# Mutational analysis of a nanobody against a bacterial ABM domain-containing protein

An arginine stands out in the helical site on this bacterial ABM domain-containing protein: the starting nanobody packs a tryptophan against it and hydrogen-bonds to it through a tyrosine. All structures and outcomes here are computed predictions, with none measured in a laboratory.

Target sequence: MFTVLATLKLQPGKEEEAEAVLQELAARVEAEEPGTLAYIFHRVQNEPTRIVVFEVYRDEGAFDAHRRGVLREFLGRLGPLLDSGSTKIEVLERIAGFQRS

Starting nanobody: EVQLVESGGGLVQAGGSLRLSCAASGFTSSRISYTWYRQAPGKEREWVAAIYSSGATYYADSVKGRFTISRDNSKNTVYLQMNSLKPEDTAVYYCNVLELLGSGRGKTYWGQGTQVTVSS

Predicted starting complex, target first:
């Protein structure tokens, strides 16, 4: 298991367009990346420009495949919609918990 | 079952026009977005245009001003009007549909593609 938490900040005024693109991205990842086990975009309540993404991959190789695969196809569309200097990626280690199936 | 059928491709001289269609059926949701992609031999697939369930449209810089995406919801069909075609527009064009299912979920479907060849 390789767990990632990503924080994105959207350009102000681009929230609707960005959300539509992120919905496409999520659906493409689900269809095409069997090694991506969870890929969930959240808007922070009352913060329309802050998006938090919870990601779980089978292993680090699956994360690399995501970055070179579906995500790469979307980078050109996402770049103008994001505050590029604000992207933060954190690799997490599970210490406790569950996820119902 | 969901089916997507692209049509309207063919051979055309540079400067000419083609209109692509993608007829979709079998969806359970009325919230449908359409995207056109294309892939030339030896190149990566690239995005061309999108029309979202909201009606908003977006275009890649390489086709902006020349291509127009539109939809007919009564027929579940998306169109791509391609004008002022160039040899670099030569590719297989793919329709992709996003079906929004609620609760943040969506499902995508691909058509089989239609060939567009632009001769100089």
């Amino acid at each position: 298991m390789f767990t990632v938490l990503a924080t994105l900040k959207l350009q102000p005024g681009k929230e609707e367009e960005a959300e539509a693109v992120l919905q496409e991205l999520a659906a493409r990842v689900e269809a095409e990346e069997p090694g991506t086990l969870a890929y969930i975009f959240h808007r922070v309540q009352n913060e329309p420009t802050r998006i938090v993404v919870f990601e779980v991959y089978r292993d680090e190789g699956a994360f690399d495949a995501h970055r070179r695969g579906v995500l790469r196809e979307f980078l050109g569309r996402l770049g103008p919609l994001l505050d590029s200097g604000s992207t933060k990626i954190e690799v997490l280690e599970r210490i406790a918990g569950f996820q119902r199936s | 079952e969901v089916q997507l059928v692209e049509s309207g491709g063919g051979l055309v001289q540079a400067g000419g026009s083609l209109r692509l269609s993608c007829a979709a059926s079998g969806f359970t949701s009325s919230r449908i977005s359409y995207t056109w992609y294309r892939q030339a031999p030896g190149k990566e697939r690239e995005w061309v245009a999108a029309i979202y369930s909201s009606g908003a449209t977006y275009y890649a810089d390489s086709v902006k001003g020349r291509f127009t995406i539109s939809r007919d919801n009564s027929k579940n069909t998306v169109y791509l009007q391609m004008n002022s075609l160039k040899p670099e527009d030569t590719a297989v064009y793919y329709c992709n549909v996003l079906e929004l299912l609620g609760s943040g979920r969506g499902k995508t479907y691909w058509g089989q593609g239609t060939q567009v060849t632009v001769s100089s």

Numbering is sequential along each chain, without an antibody scheme. Residues belong to the nanobody unless assigned to the target. The starting design serves as the current lead until a variant improves on it.

## Y58N

Y58, in CDR2, packs against target E17. For Y58N, predicted binding is much lower. Asparagine hydrogen-bonds to target E17, while Y52 loses its packing on target E24. The new bond apparently cannot replace the ring's contact surface.

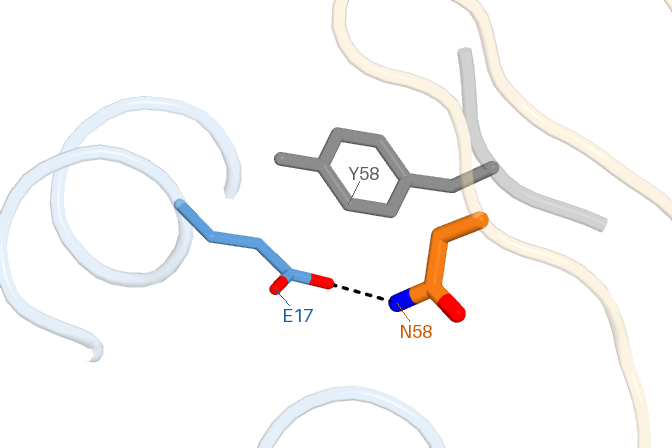
Y58N beside target E17, with the old side chain gray, the new one orange and the target blue. The close-ups each come from a single predicted structure, whose polar contacts are dashed; the discussion ignores those that don't recur across predictions.

## Y58E and K107R

This design replaces the ring on target E17 and changes K107, a CDR3 residue that grazes target A27. Predicted affinity drops sharply. No reliable pose emerges. A glutamate might be repelled by target E17, but the two mutations cannot be separated.

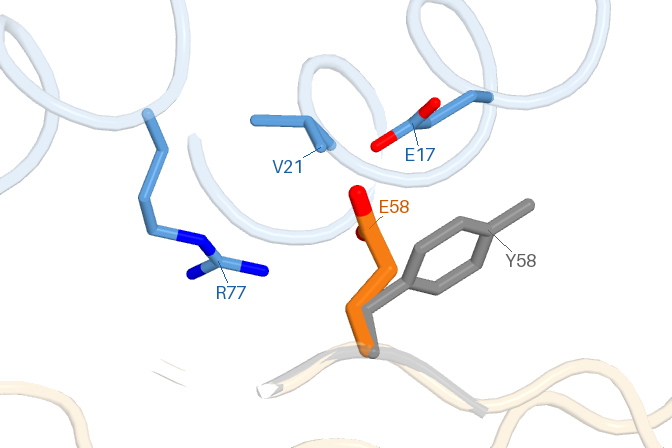
Y58E overlaid on the earlier pose, with target E17, V21 and R77.

## A50E, Y58K and L98K

A50, in CDR2, lightly contacts target R77, Y58 rests on target E17, and L98, in CDR3, lies against target Q23 and E24. With all three charges introduced, the predicted result is severe impairment. The nanobody cannot be placed with confidence, possibly because charged groups are costly to bury where uncharged side chains had packed.

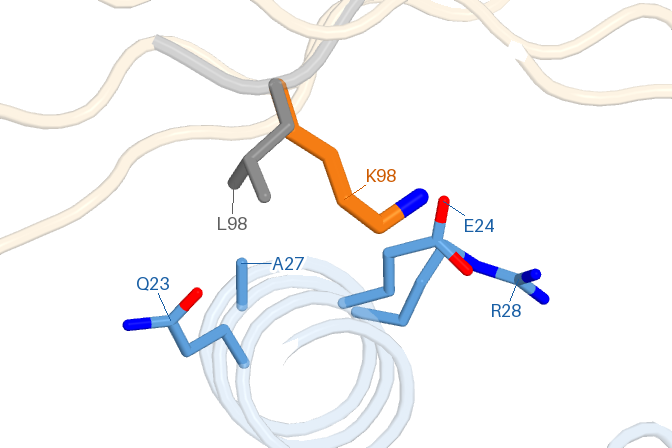
L98K overlaid on the earlier pose, with target Q23, E24, A27 and R28.

## Y58K, R105Y and T108Y

Y58 contacts target E17, while in CDR3, R105 forms a salt bridge with target E30 and T108 packs against target A27. Modelled binding of this variant falls far behind the current lead. The pose changes: K58 brushes target R72, Y105 meets target K88 and E90, and Y108 packs against target T87 and I89, with backbone hydrogen bonds to target G85 and T87. Removing three contacts together may undermine the original arrangement.

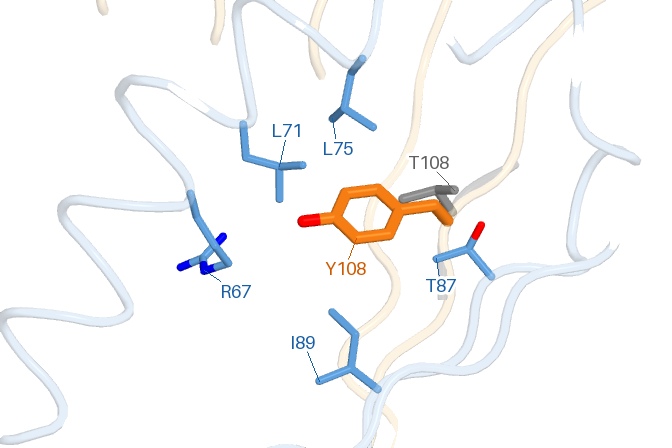
T108Y with the old binder overlaid on the new pose, near target R67, L71, L75, T87 and I89.

## L100H, G106A and T108N

In CDR3, L100 packs against target Q23, G106 skims target A27 and E30, and T108 rests on target A27. Compared with the current lead, this variant is predicted to bind more weakly. H100 hardly reaches target Q23, A106 remains marginal, and N108 packs against target A27 and R28. Y37 gains a hydrogen bond to target E24, but the R105 salt bridge and Y52's packing on target E24 disappear, which may outweigh the gains.

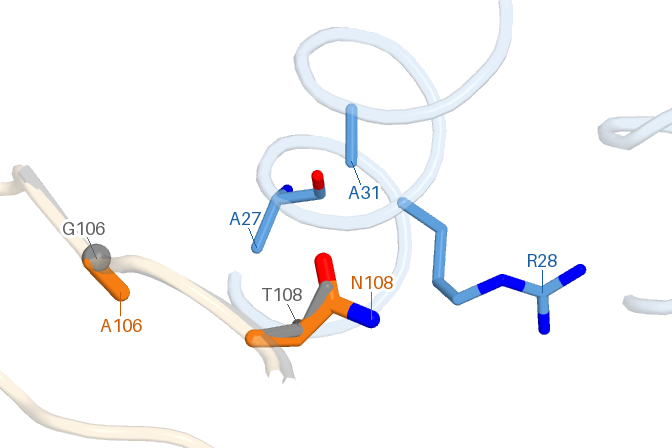
T108N and G106A with target A27, R28 and A31.

## N96G and L98Y

N96, in CDR3, just reaches target R28, and L98 covers target Q23 and E24. For this pair, computed binding is lower. Y98 adds packing on target A27 and a hydrogen bond to the backbone of target Q23, and W47, A50 and Y52 also gain packing. However, G96 has no stable contact, and W110 loses its hydrogen bond to target E32. Glycine may loosen the loop's base, although neither mutation is tested alone.

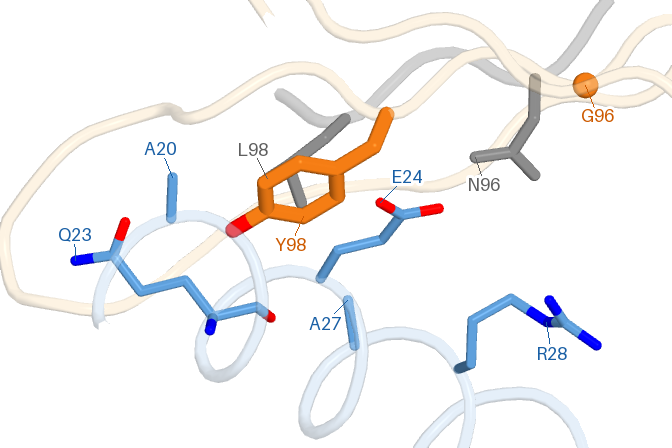
L98Y and N96G with target A20, Q23, E24, A27 and R28.

## G106V

G106 makes only glancing contact with target A27 and E30. With valine, predicted affinity goes steeply down. No dependable pose is found. The loop may need glycine's backbone freedom, or may lack room for a branched side chain.

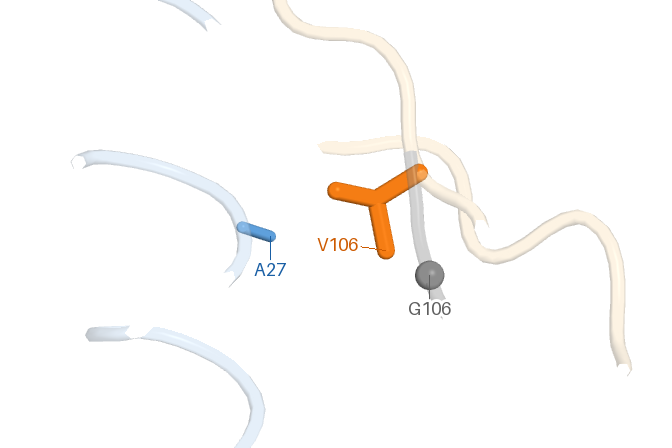
G106V beside target A27.

## Y58T

Threonine replaces the ring that lies against target E17. The predicted effect is a large impairment. T58 holds no steady contact, and Y52 again loses its packing on target E24. As with asparagine, a short side chain seems to leave target E17 poorly covered.

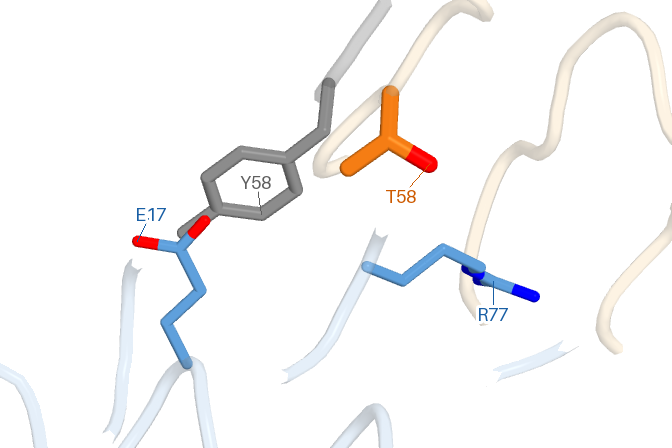
Y58T with target E17 and R77.

## Y52W and G106F

Y52, in CDR2, packs against target A20 and E24 and hydrogen-bonds to target R77, while G106 skims target A27 and E30. Expected binding trails the current lead by a wide margin. The pose is unresolved. The G106V result makes G106F a plausible cause, but tryptophan also removes the Y52 hydroxyl.

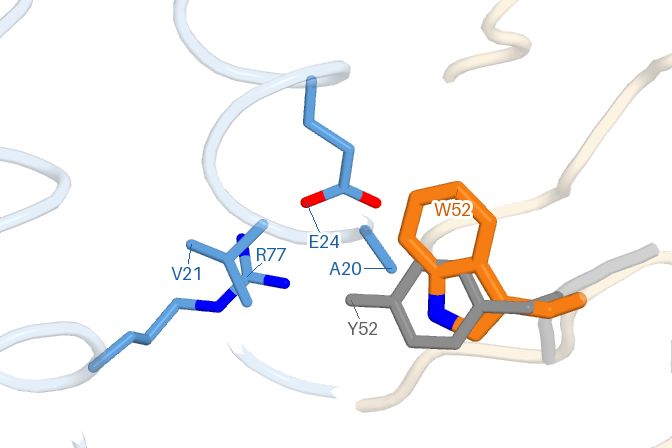
Y52W overlaid on the earlier pose, with target A20, V21, E24 and R77.

## T108D

T108 sits against target A27. Relative to the current lead, T108D is predicted to bind far more weakly. It yields no trustworthy pose. A carboxylate probably suits neither the methyl group of target A27 nor the charge of nearby target E32.

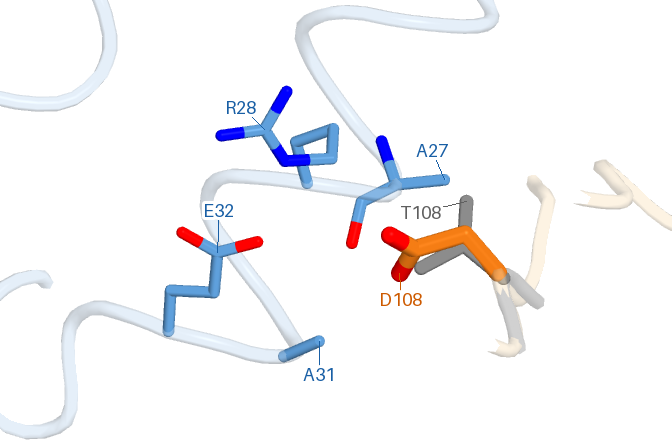
T108D overlaid on the earlier pose, with target A27, R28, A31 and E32.

## Y34V

Y34, in CDR1, has no steady contact with the target. For Y34V, predicted binding is much lower. No pose is reliable, and contacts do not explain the loss. The tyrosine may support the nanobody's own structure.

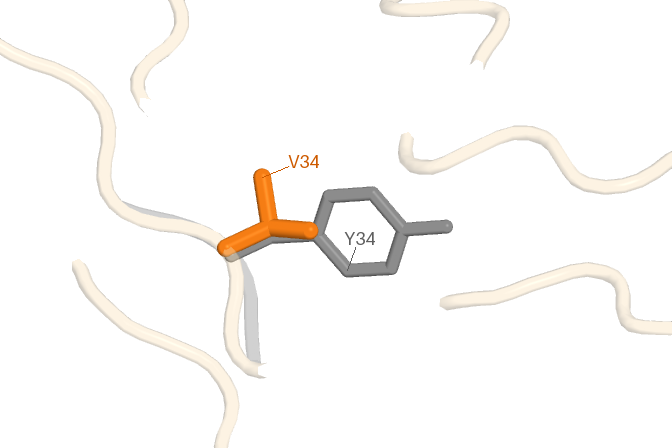
Y34V overlaid on the earlier pose, with no target residue close enough to draw.

## S33N

S33, also in CDR1, makes no lasting target contact. With S33N, predicted affinity goes up, and this design becomes the current lead. N33 likewise stays out of steady contact. Y37 replaces T35 as a hydrogen-bond partner of target E24, and Y52 loses its packing there and its hydrogen bond to target R77. These shifts do not explain the gain, which may be indirect.

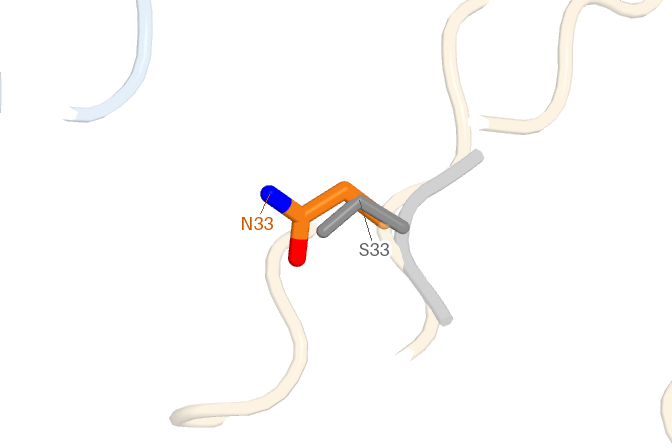
S33N, with no target residue close enough to draw.

## L98F and T108V

In the current lead, L98 packs against target Q23 and E24, and T108 against target A27 and R28. With both mutations introduced, the predicted result is an improvement, and they are carried forward with S33N. F98 extends its packing to target A27, while V108 keeps threonine's partners. Y37 moves its hydrogen bond from target E24 to target R77, framework residues E44 and R45 gain contacts with target R72, and L100 loosens from target Q23. More nonpolar surface around target A27 plausibly helps, though the credit belongs to the pair.

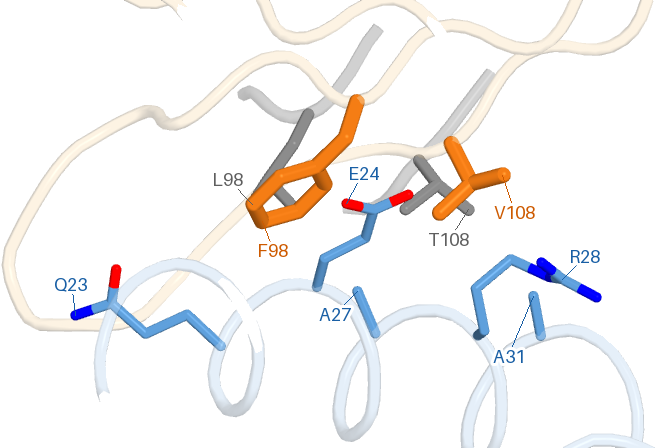
L98F and T108V with target Q23, E24, A27, R28 and A31.

## Y58V and F98H

Y58 now hydrogen-bonds to target E17 and packs against target E17, R77 and L81. F98 covers target Q23, E24 and A27. Modelled binding of the variant lags far behind the current lead. H98 keeps the same partners, but V58 only grazes target E17. Y37, W47 and Y52 each lose a contact, although T35 regains its bond to target E24. Lost packing at position 58 is a likely cause, and histidine's polarity may contribute.

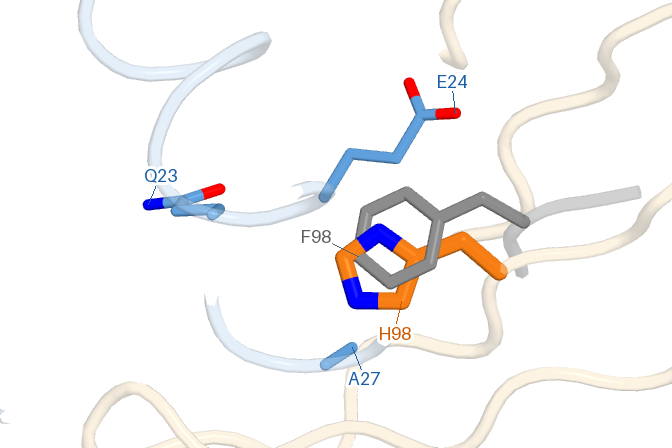
F98H with target Q23, E24 and A27.

## A56T, Y58L and F98W

A56, in CDR2, brushes target E17, Y58 spans target E17, R77 and L81, and F98 lies on target Q23, E24 and A27. Against the current lead, this variant is expected to bind much more weakly. T56 and W98 add no partners, L58 merely skims target V21, and Y52 stops packing on target R77. Nothing appears to fill the space that Y58 leaves.

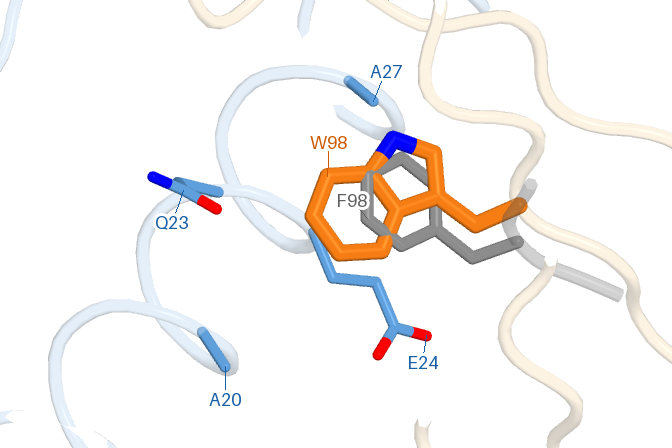
F98W with target A20, Q23, E24 and A27.

## A56F, Y58Q and L100K

A56 and L100 only just reach target E17 and Q23, respectively, while Y58 covers target E17, R77 and L81. For this combination, predicted binding is higher, and it becomes the current lead. F56 packs against target E17 and L81, Q58 packs against target R77 and hydrogen-bonds to its backbone, and K100 hydrogen-bonds to target Q23. T35 regains its bond to target E24, while Y52 loses its own bond there and its packing on target R77. F56 and Q58 seem to share the former role of Y58, although no mutation is isolated.

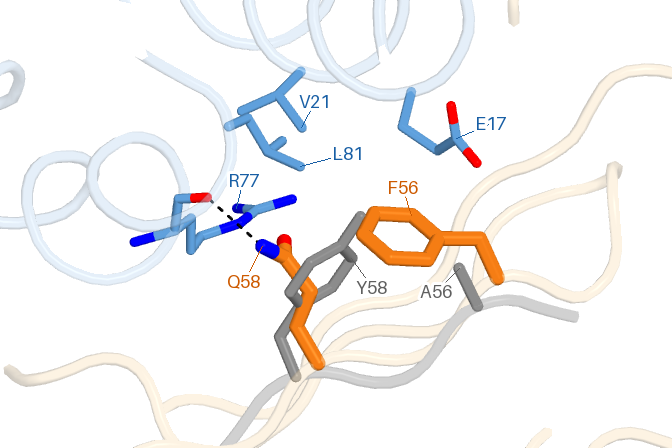
Y58Q and A56F with target E17, V21, R77 and L81.

## S33N, A56F, Y58Q, L98F, L100K and T108V together

The best design carries these six mutations. It is predicted to bind far better than the starting nanobody, with a confidently modelled interface.

Final sequence: EVQLVESGGGLVQAGGSLRLSCAASGFTSSRINYTWYRQAPGKEREWVAAIYSSGFTQYADSVKGRFTISRDNSKNTVYLQMNSLKPEDTAVYYCNVFEKLGSGRGKVYWGQGTQVTVSS

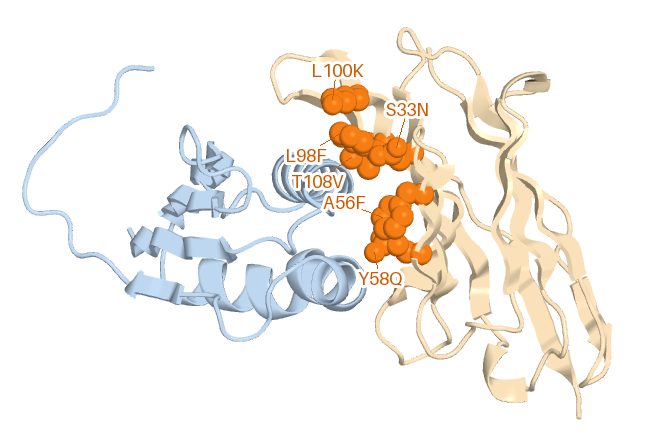
The final complex, with the target pale blue, the nanobody pale orange and the mutated side chains as orange spheres.

## What the predictions favor

The predictions favor aromatic cover over two patches. Target E17 and L81 take a ring from either Y58 or F56, the latter accompanied by Q58 against target R77. Target Q23, E24 and A27 suit F98, paired with a small nonpolar V108 against target A27 and R28.

Polar partners surround these patches: T35 meets target E24, K100 target Q23, and R105 target E30, while Y52 bonds to target R77 and packs against target V21. The framework also carries much of the interface. Y37, W47 and W110 supply aromatic side chains around target R28 and R77, E44 forms a salt bridge with target R72, and R45 pairs with target E32 and E73 despite lying near target R28. Away from direct contact, N33 and Y34 are favored.

The predictions argue against removing Y58 without replacing its packing, placing an acid at position 108, or enlarging G106. Lysine or histidine at position 98 and glycine at position 96 also look unfavorable, though that evidence comes only from combined mutations.